The target is YdjM, an uncharacterized protein from Bacillus subtilis. The site is a patch of strands and adjoining loops that mixes charged side chains, hydrophobic ones and exposed backbone. The binder is an antibody Fv, numbered sequentially along each chain.

Target sequence: MLKKVILAAFILVGSTLGAFSFSSDASAKHVNGNITWYNGVGKKGSSGKKLGHWDCATKIGFDVPRNGTKIRAYAKAKPKKVITVYKNDVGRMPNAVLDVSPKAFKALGYPLSKGKVAGHYSY

Starting Fv: VH: EVQLVQSGAEVKKPGSSVKVSCKASGGSFSDSVFSWVRQAPGQGLEWMGVIIIKFGSINYAQKFQGRVTITADESTSTAYMELSSLRSEDTAVYYCARGGVNSYGTDSWGQGTLVTVSS VL: NFMLTQPHSVSESPGKTVTISCTRSSGGPFKNLAQWYQQRPGSAPTTVIYEASKRPSGVPDRFSGSIDSSSNSASLTISGLKTEDEADYYCQSLDSSIDVEVFGGGTKLTVL

The predicted pose of the binder on its target:
């Protein structure tokens, strides 16, 4: 999937001038679903990396980004609290699409007791 | 390595229930995914259901909906499968299998528990 | 849901190579969601391939796995066949949208 926006162009019709426009898919992929947290910091992720506070797991069985990919995420109820995390793990997560550290989950604007939040991520 | 030890063989009458245990040692129980798989004599492997311990998430094969209950006890590191309303065709070896929540794969199989349903 | 279809049996001579297929009936491609299990008579299954092509520790490198996107199939390949490879082999996959695991019907490998 292309991550860049492609400008659309319109071709002139008849004897008058017009403008080119291109219409294409956005370059980023967008995923809606629950965001949860887990105690992965210090453990070896599926990529082989020792996980830090800003590493995350993506859901097994999706067309997910490669290891190391930068992910922008937010809770739908708090869309201005955007976090940046890096995909370095995967998870069997039937009710979530993204799993982040406790610190990263708090940065979405919630206490850990919330457990999961409806969210969005892109990459 | 995670090791899985299952409860012993059982002989049951039709209409009764059986509860098979699967005690895990090694690894992290909370990071485990336990699947229950059975095998009737001379037949292939048949998936019954799964529990994902971290989330308390349970899902059953449609064939067993309403008759199977999968549970776990973190304090004893033991997963359970209970099958009710037993019939003769439920005679099988019942396996537990374990994988990690952060990978797709089964890394351990229990030794199997033979359940014989006969009058 | 989908079904996984395997040949009922395959046979080959010691030292040769065999490939066991596992074809998904519908839905999207296999991706990395294929497992292979070996089961010798009277024994519990053991994992020989996970995530389509990875081997657990202790599994000989003559066992390999692959995906063919054009036929939507997974394959287990065993080279340098030994008589001890005679067993039943099961493929397995996941429908992650509903979190349901699916087994193939199994393939009996005979080493003649």
């Amino acid at each position: 999937m292309l991550k860049k926006v492609i400008l659309a162009a319109f071709i002139l019709v008849g004897s008058t001038l017009g403008a080119f426009s291109f219409s294409s898919d956005a370059s980023a992929k967008h995923v809606n679903g629950n965001i949860t947290w887990y105690n992965g910091v210090g453990k070896k992720g599926s990529s082989g990396k020792k996980l830090g506070h800003w590493d995350c797991a993506t859901k097994i069985g999706f067309d997910v980004p490669r290891n190391g990919t930068k992910i922008r995420a937010y809770a739908k109820a708090k869309p201005k609290k955007v976090i940046t995390v890096y995909k370095n793990d995967v998870g069997r997560m039937p009710n979530a699409v993204l799993d982040v550290s406790p610190k990263a989950f708090k940065a979405l604007g919630y206490p850990l007791s919330k457990g999961k939040v409806a969210g969005h991520y892109s990459y | 390595e995670v090791q899985l030890v299952q409860s012993g063989a059982e002989v049951k009458k039709p209409g009764s229930s059986v509860k098979v245990s699967c005690k895990a040692s090694g690894g992290s129980f909370s990071d485990s995914v336990f699947s229950w798989v059975r095998q009737a004599p001379g037949q292939g492997l048949e998936w019954m259901g799964v529990i994902i311990i971290k989330f308390g998430s349970i899902n059953y094969a449609q064939k067993f909906q309403g008759r199977v209950t999968i549970t776990a006890d973190e304090s004893t590191s033991t997963a359970y499968m209970e099958l009710s309303s037993l019939r003769s065709e439920d005679t099988a070896v019942y396996y537990c299998a374990r994988g990690g929540v952060n990978s797709y794969g089964t890394d351990s199989w229990g030794q199997g528990t033979l359940v014989t349903v006969s009058s | 849901n989908f079904m996984l279809t395997q040949p009922h049996s395959v046979s080959e001579s010691p030292g040769k190579t065999v490939t066991i297929s596992c074809t998904r009936s519908s839905g999207g491609p296999f991706k990395n969601l294929a497992q292979w299990y070996q089961q010798r008579p009277g024994s519990a299954p053991t994992t020989v391939i996970y995530e389509a092509s990875k081997r657990p520790s202790g599994v000989p490198d003559r066992f390999s796995g692959s995906i063919d996107s054009s036929s939507n199939s997974a394959s287990l390949t065993i080279s340098g066949l030994k008589t001890e490879d005679e067993a039943d082999y099961y493929c397995q996959s996941l429908d992650s949208s509903i979190d349901v695991e699916v087994f193939g019907g199994g393939t009996k490998l005979t080493v003649l």

In the starting model, target R92 is surrounded by both chains. Heavy-chain V33, I52 and V101 and light-chain L94 pack against it, while light-chain D99 and E101 form salt bridges with it. Other contacts reach target Y38, D89, V90, M93, P94 and D99, plus the loop carrying I60 and G61. All structures and effects on binding here are computed rather than measured, and reflect how a structure prediction model judges the interface. Each mutant is built on the best design so far, the incumbent, and compared with it.

Heavy-chain N102S + light-chain K31G is probably a poorer predicted binder, and is not kept. In CDR-H3, N102 rests against target D89 and hydrogen bonds to the backbone of target V90, whereas the shorter serine only grazes V90. In CDR-L1, the glycine trades a marginal contact with target D63 for one with F62. Light-chain P29 and L94 gain packing on target F62 and I60, respectively, but light-chain S96 loses its hydrogen bond to the target G61 backbone. The lost hydrogen bonds may be the cost, though neither mutation can be blamed individually.

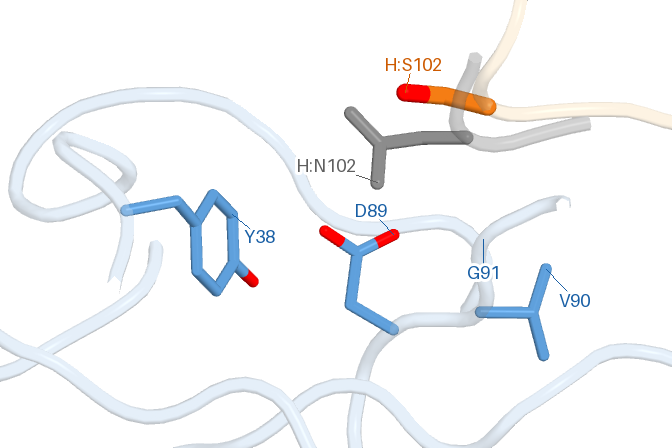
Heavy-chain N102S beside target Y38, D89, V90 and G91, with the old side chain in gray, the new one in orange and target residues in blue. These views use one predicted model apiece and draw its polar contacts as dashes; a bond that most other predictions lack is treated as absent in the text.

Heavy-chain V50D scores about level with the incumbent, so valine stays. This CDR-H2 position goes from brushing target R92 to forming a salt bridge with it. Light-chain D99 also gains a salt bridge to target K59, while heavy-chain Y104 comes off target I60. Since the arginine already has acidic partners, another may do little more than repay the cost of burying its charge.

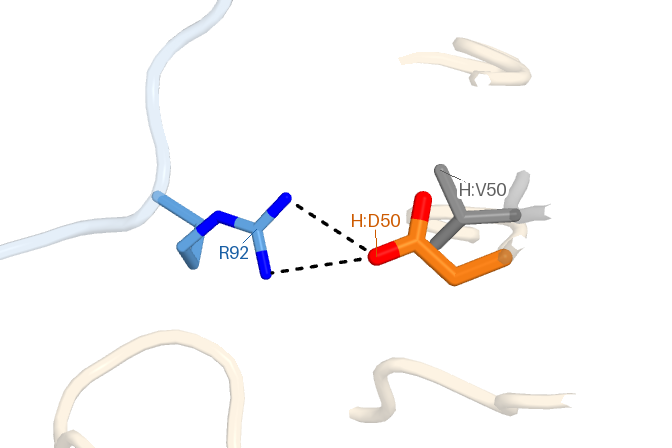
Heavy-chain V50D with target R92.

With heavy-chain Y104M, predicted binding is essentially unchanged, and the mutation is dropped. Both side chains lie against target I60 from CDR-H3, suggesting that a flexible hydrophobic group serves about as well as the ring. A new hydrogen bond from light-chain K54 to the target S46 backbone brings no evident advantage.

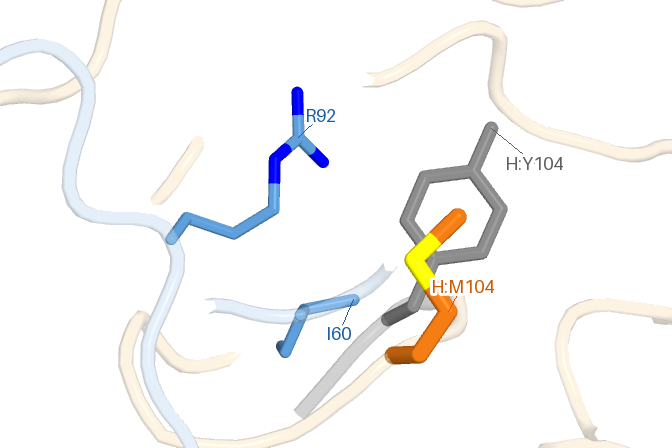
Heavy-chain Y104M with target I60 and R92.

Heavy-chain F55M + light-chain L33Q makes the modelled interaction far weaker. In the incumbent, F55 in CDR-H2 covers target M93 and P94, and L33 in CDR-L1 sits against target G61. The model cannot place the mutant reliably, so its contacts are unknown. Losing an aromatic face over methionine and proline could hurt, as could making the leucine site polar, but the pair does not separate these effects. Neither mutation is kept.

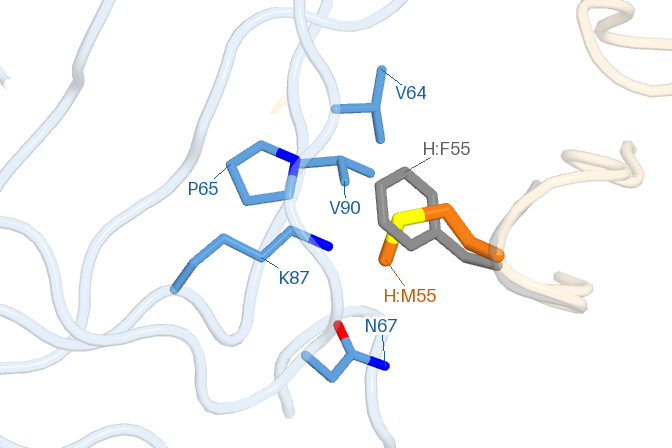
Heavy-chain F55M, with the old binder laid onto the new pose and target V64, P65, N67, K87 and V90 drawn.

Heavy-chain K54H is expected to reduce affinity and is discarded. The CDR-H2 lysine lies along target Y38 and forms a salt bridge with target D99. Histidine is shorter and mostly uncharged at neutral pH, so it plausibly cannot maintain that pairing, although the mutant's pose is too uncertain to check.

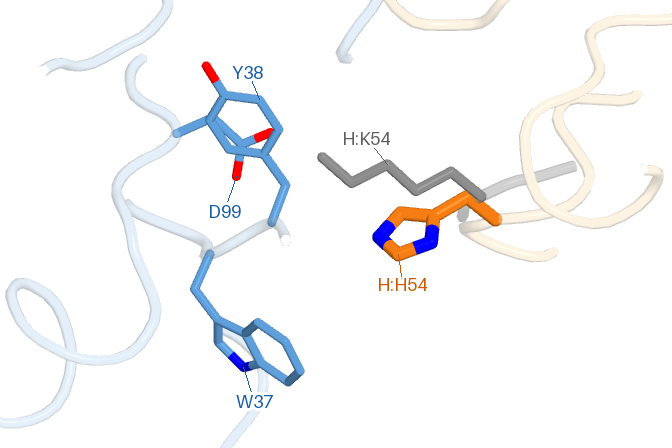
Heavy-chain K54H with target W37, Y38 and D99.

Heavy-chain G100L is about as likely to bind as the incumbent, by the model, and is not adopted. Neither residue makes a consistent target contact from this CDR-H3 position, but the surroundings shift. Light-chain K54 gains a hydrogen bond to the target S46 backbone. Heavy-chain V33 and Y104 lose their packing on target R92 and I60, and heavy-chain N102 loses its hydrogen bond to target V90.

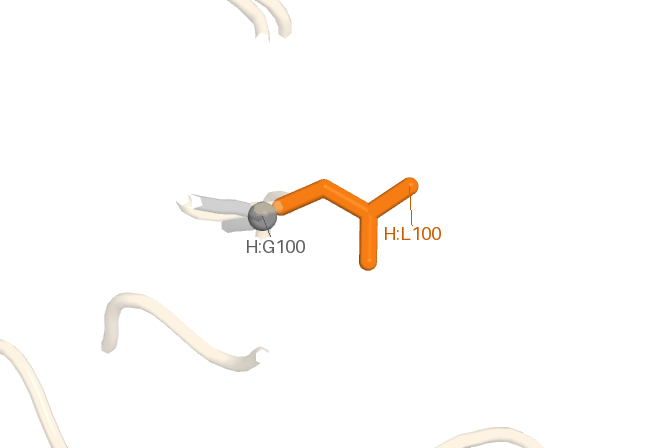
Heavy-chain G100L, with no target residue close enough to draw.

Heavy-chain V33T scores below the incumbent, which is still the starting Fv. The CDR-H1 valine packs against target R92, and with threonine the model finds no dependable pose. The two residues are nearly the same shape, with a hydroxyl replacing a methyl, so the likely lesson is that this contact with the arginine prefers a nonpolar surface.

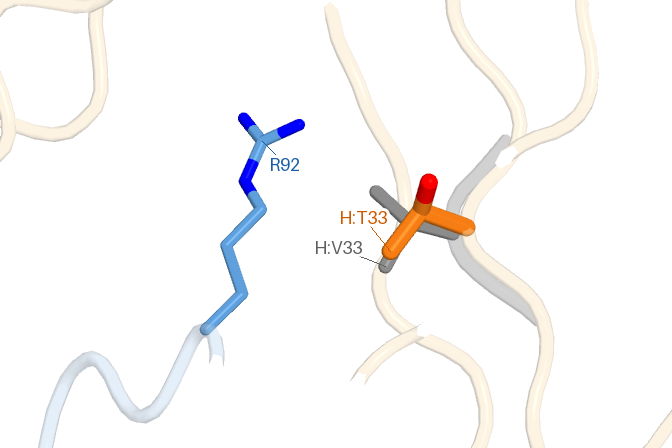
Heavy-chain V33T with target R92.

The modelled interaction gets stronger with heavy-chain K54R + heavy-chain S103G, which becomes the incumbent. Arginine preserves the packing on target Y38 and the salt bridge to target D99, and its flat, charged guanidinium may suit that combination of ring and carboxylate. In CDR-H3, serine only skims target I60 and V90, and glycine extends this light contact to G91 and R92.

New packing appears between heavy-chain N102 and target Y38, light-chain K31 and target G61, and light-chain E101 and target R92, although N102 gives up its hydrogen bond to target V90. Removing the serine side chain may let the loop settle closer, but the credit belongs to the pair.

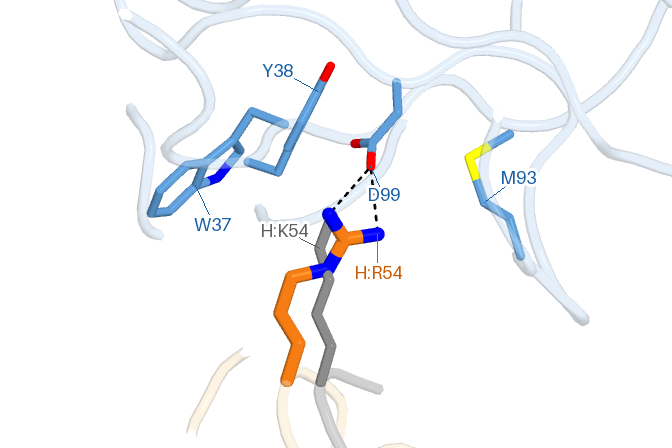
Heavy-chain K54R with target W37, Y38, M93 and D99.

Heavy-chain R54Y is a much poorer predicted binder, so arginine stays. The mutant has no trustworthy pose. Tyrosine could in principle pack against target Y38, but it cannot form the salt bridge with target D99. Taken with the histidine result, this suggests that the position needs a long, positively charged side chain.

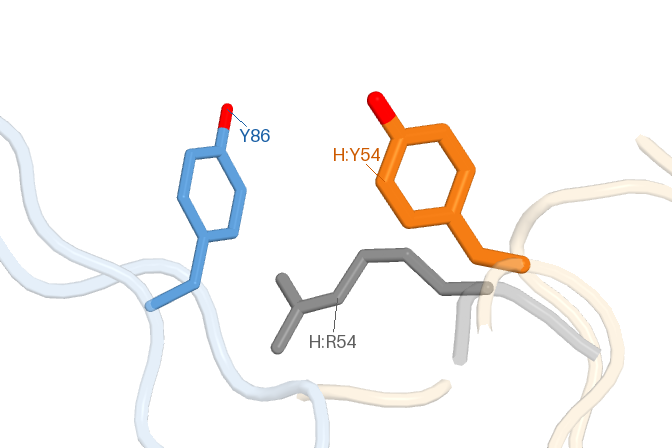
Heavy-chain R54Y, with the old binder laid onto the new pose and target Y86 drawn.

Light-chain K31Y is far less likely to bind, by the model, and is rejected. The incumbent's lysine rests on target G61, while the mutant cannot be placed with confidence. A rigid ring may fit poorly where a flexible chain lies close to the target backbone, or the lost charge may matter.

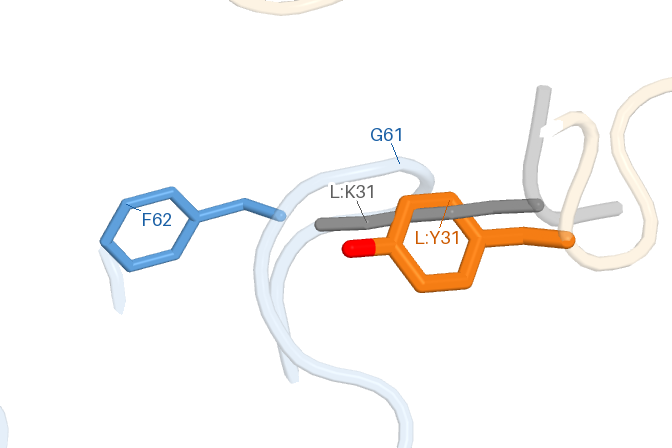
Light-chain K31Y with target G61 and F62.

Heavy-chain G100K is expected to enhance affinity greatly, and it takes over as the incumbent. The contacts do not explain this, since neither glycine nor lysine touches the target consistently. Leucine made little difference here, albeit in an earlier background, so simply replacing glycine seems insufficient. An effect of the charge on CDR-H3 or its surroundings is one possibility.

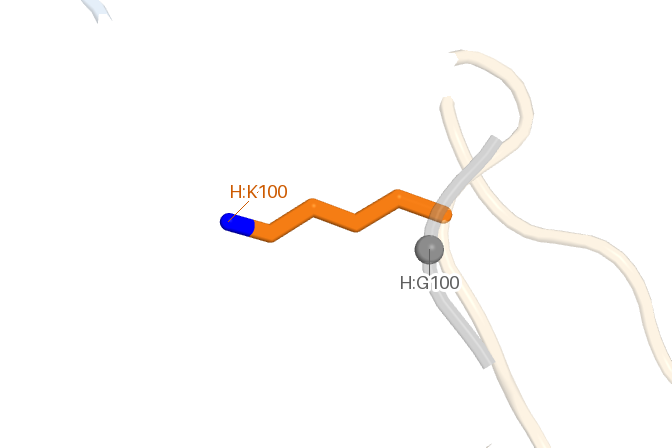
Heavy-chain G100K, with no target residue near enough to show.

Light-chain L33Y + light-chain D99Y leaves the modelled interaction about as strong as before, and neither is carried forward. Y33 covers target I60 and G61 as the leucine does. In CDR-L3, Y99 replaces the salt bridge to target R92 with a hydrogen bond.

The heavy chain adjusts too. Its F55 and N102 gain packing on target P94 and D89, and its K100 backbone hydrogen bonds to target R92. Meanwhile, heavy-chain I52 leaves target R92 and P94, and heavy-chain R54 loses a hydrogen bond to the target W37 backbone. The gains and losses appear to cancel.

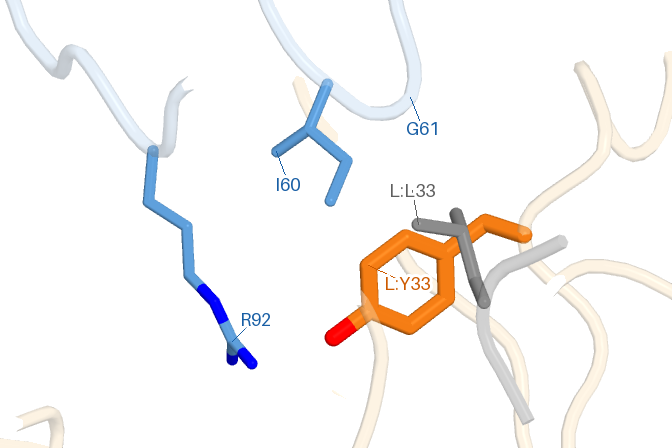
Light-chain L33Y with target I60, G61 and R92.

Heavy-chain I53P + heavy-chain N102H scores above the incumbent and replaces it. Position 53 in CDR-H2 has no persistent target contact before or after. Histidine retains what the asparagine does in this background, packing on target Y38 and hydrogen bonding to target D99, and light-chain D99 gains contact with target P94. Proline may stiffen the loop next to heavy-chain R54, and the imidazole may offer the tyrosine a broader face, but neither mutation is tested alone.

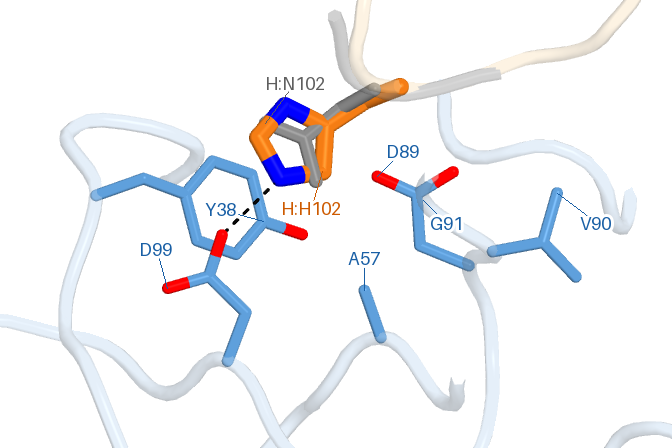
Heavy-chain N102H with target Y38, A57, D89, V90, G91 and D99.

Heavy-chain G105K gives a better predicted binder and is kept. Neither residue at this CDR-H3 position holds a contact with the target. The gain at the interface is elsewhere, a hydrogen bond from light-chain K31 to the target F62 backbone, so the benefit is presumably indirect, through loop shape or charge.

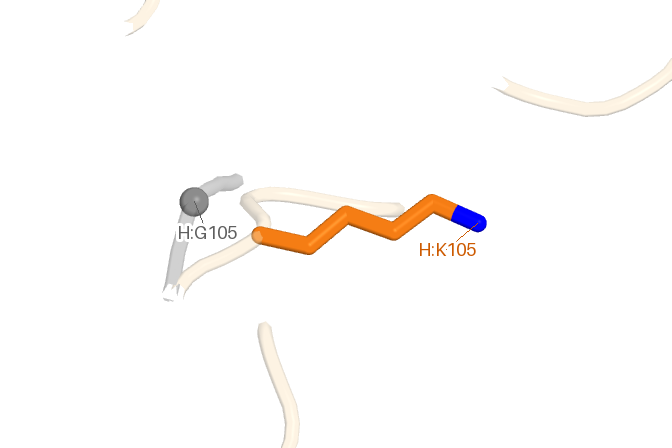
Heavy-chain G105K, with no target residue within drawing distance.

The best design overall therefore carries heavy-chain I53P + K54R + G100K + N102H + S103G + G105K, with the light chain unchanged. It is a far better predicted binder than the starting Fv, and the model is confident in its interface.

Final Fv: VH: EVQLVQSGAEVKKPGSSVKVSCKASGGSFSDSVFSWVRQAPGQGLEWMGVIIPRFGSINYAQKFQGRVTITADESTSTAYMELSSLRSEDTAVYYCARGKVHGYKTDSWGQGTLVTVSS VL: NFMLTQPHSVSESPGKTVTISCTRSSGGPFKNLAQWYQQRPGSAPTTVIYEASKRPSGVPDRFSGSIDSSSNSASLTISGLKTEDEADYYCQSLDSSIDVEVFGGGTKLTVL

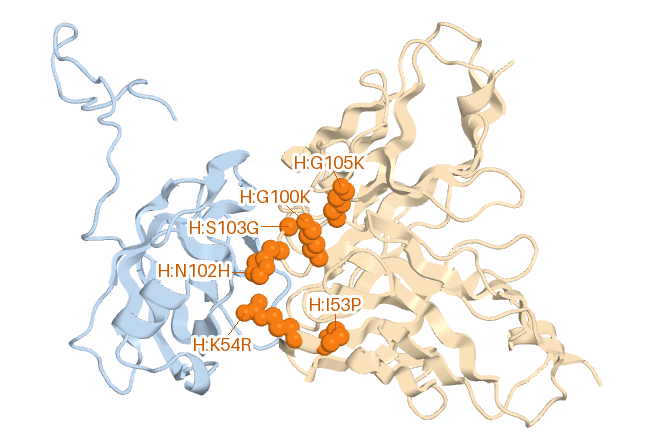
The whole final complex, with the target in pale blue, the binder in pale orange and side chains that differ from the start as orange spheres.

The predictions favor a binder that encloses target R92 with nonpolar side chains (heavy-chain V33 and I52, light-chain L94) and acidic ones (light-chain D99 and E101). Alongside, heavy-chain V101 and G103 pair backbone to backbone with target R92 and V90. Target D99 is best served by a long cation at heavy-chain 54, together with a hydrogen bond donor at heavy-chain 102 that can also pack on target Y38.

Around that center, the model favors hydrophobic cover for target M93 from heavy-chain F55, and for target I60 from tyrosine or methionine at heavy-chain 104. Light-chain K31, L33 and S96 hold the target loop from I60 to F62 through packing and hydrogen bonds to its backbone. Lysines at heavy-chain 100 and 105 are favored even without steady contacts.

The predictions argue against histidine or tyrosine at heavy-chain 54, threonine at heavy-chain 33 and tyrosine at light-chain 31. They also disfavor heavy-chain F55M + light-chain L33Q and, less certainly, heavy-chain N102S + light-chain K31G. An extra acid beside target R92, at heavy-chain 50, brings no predicted gain.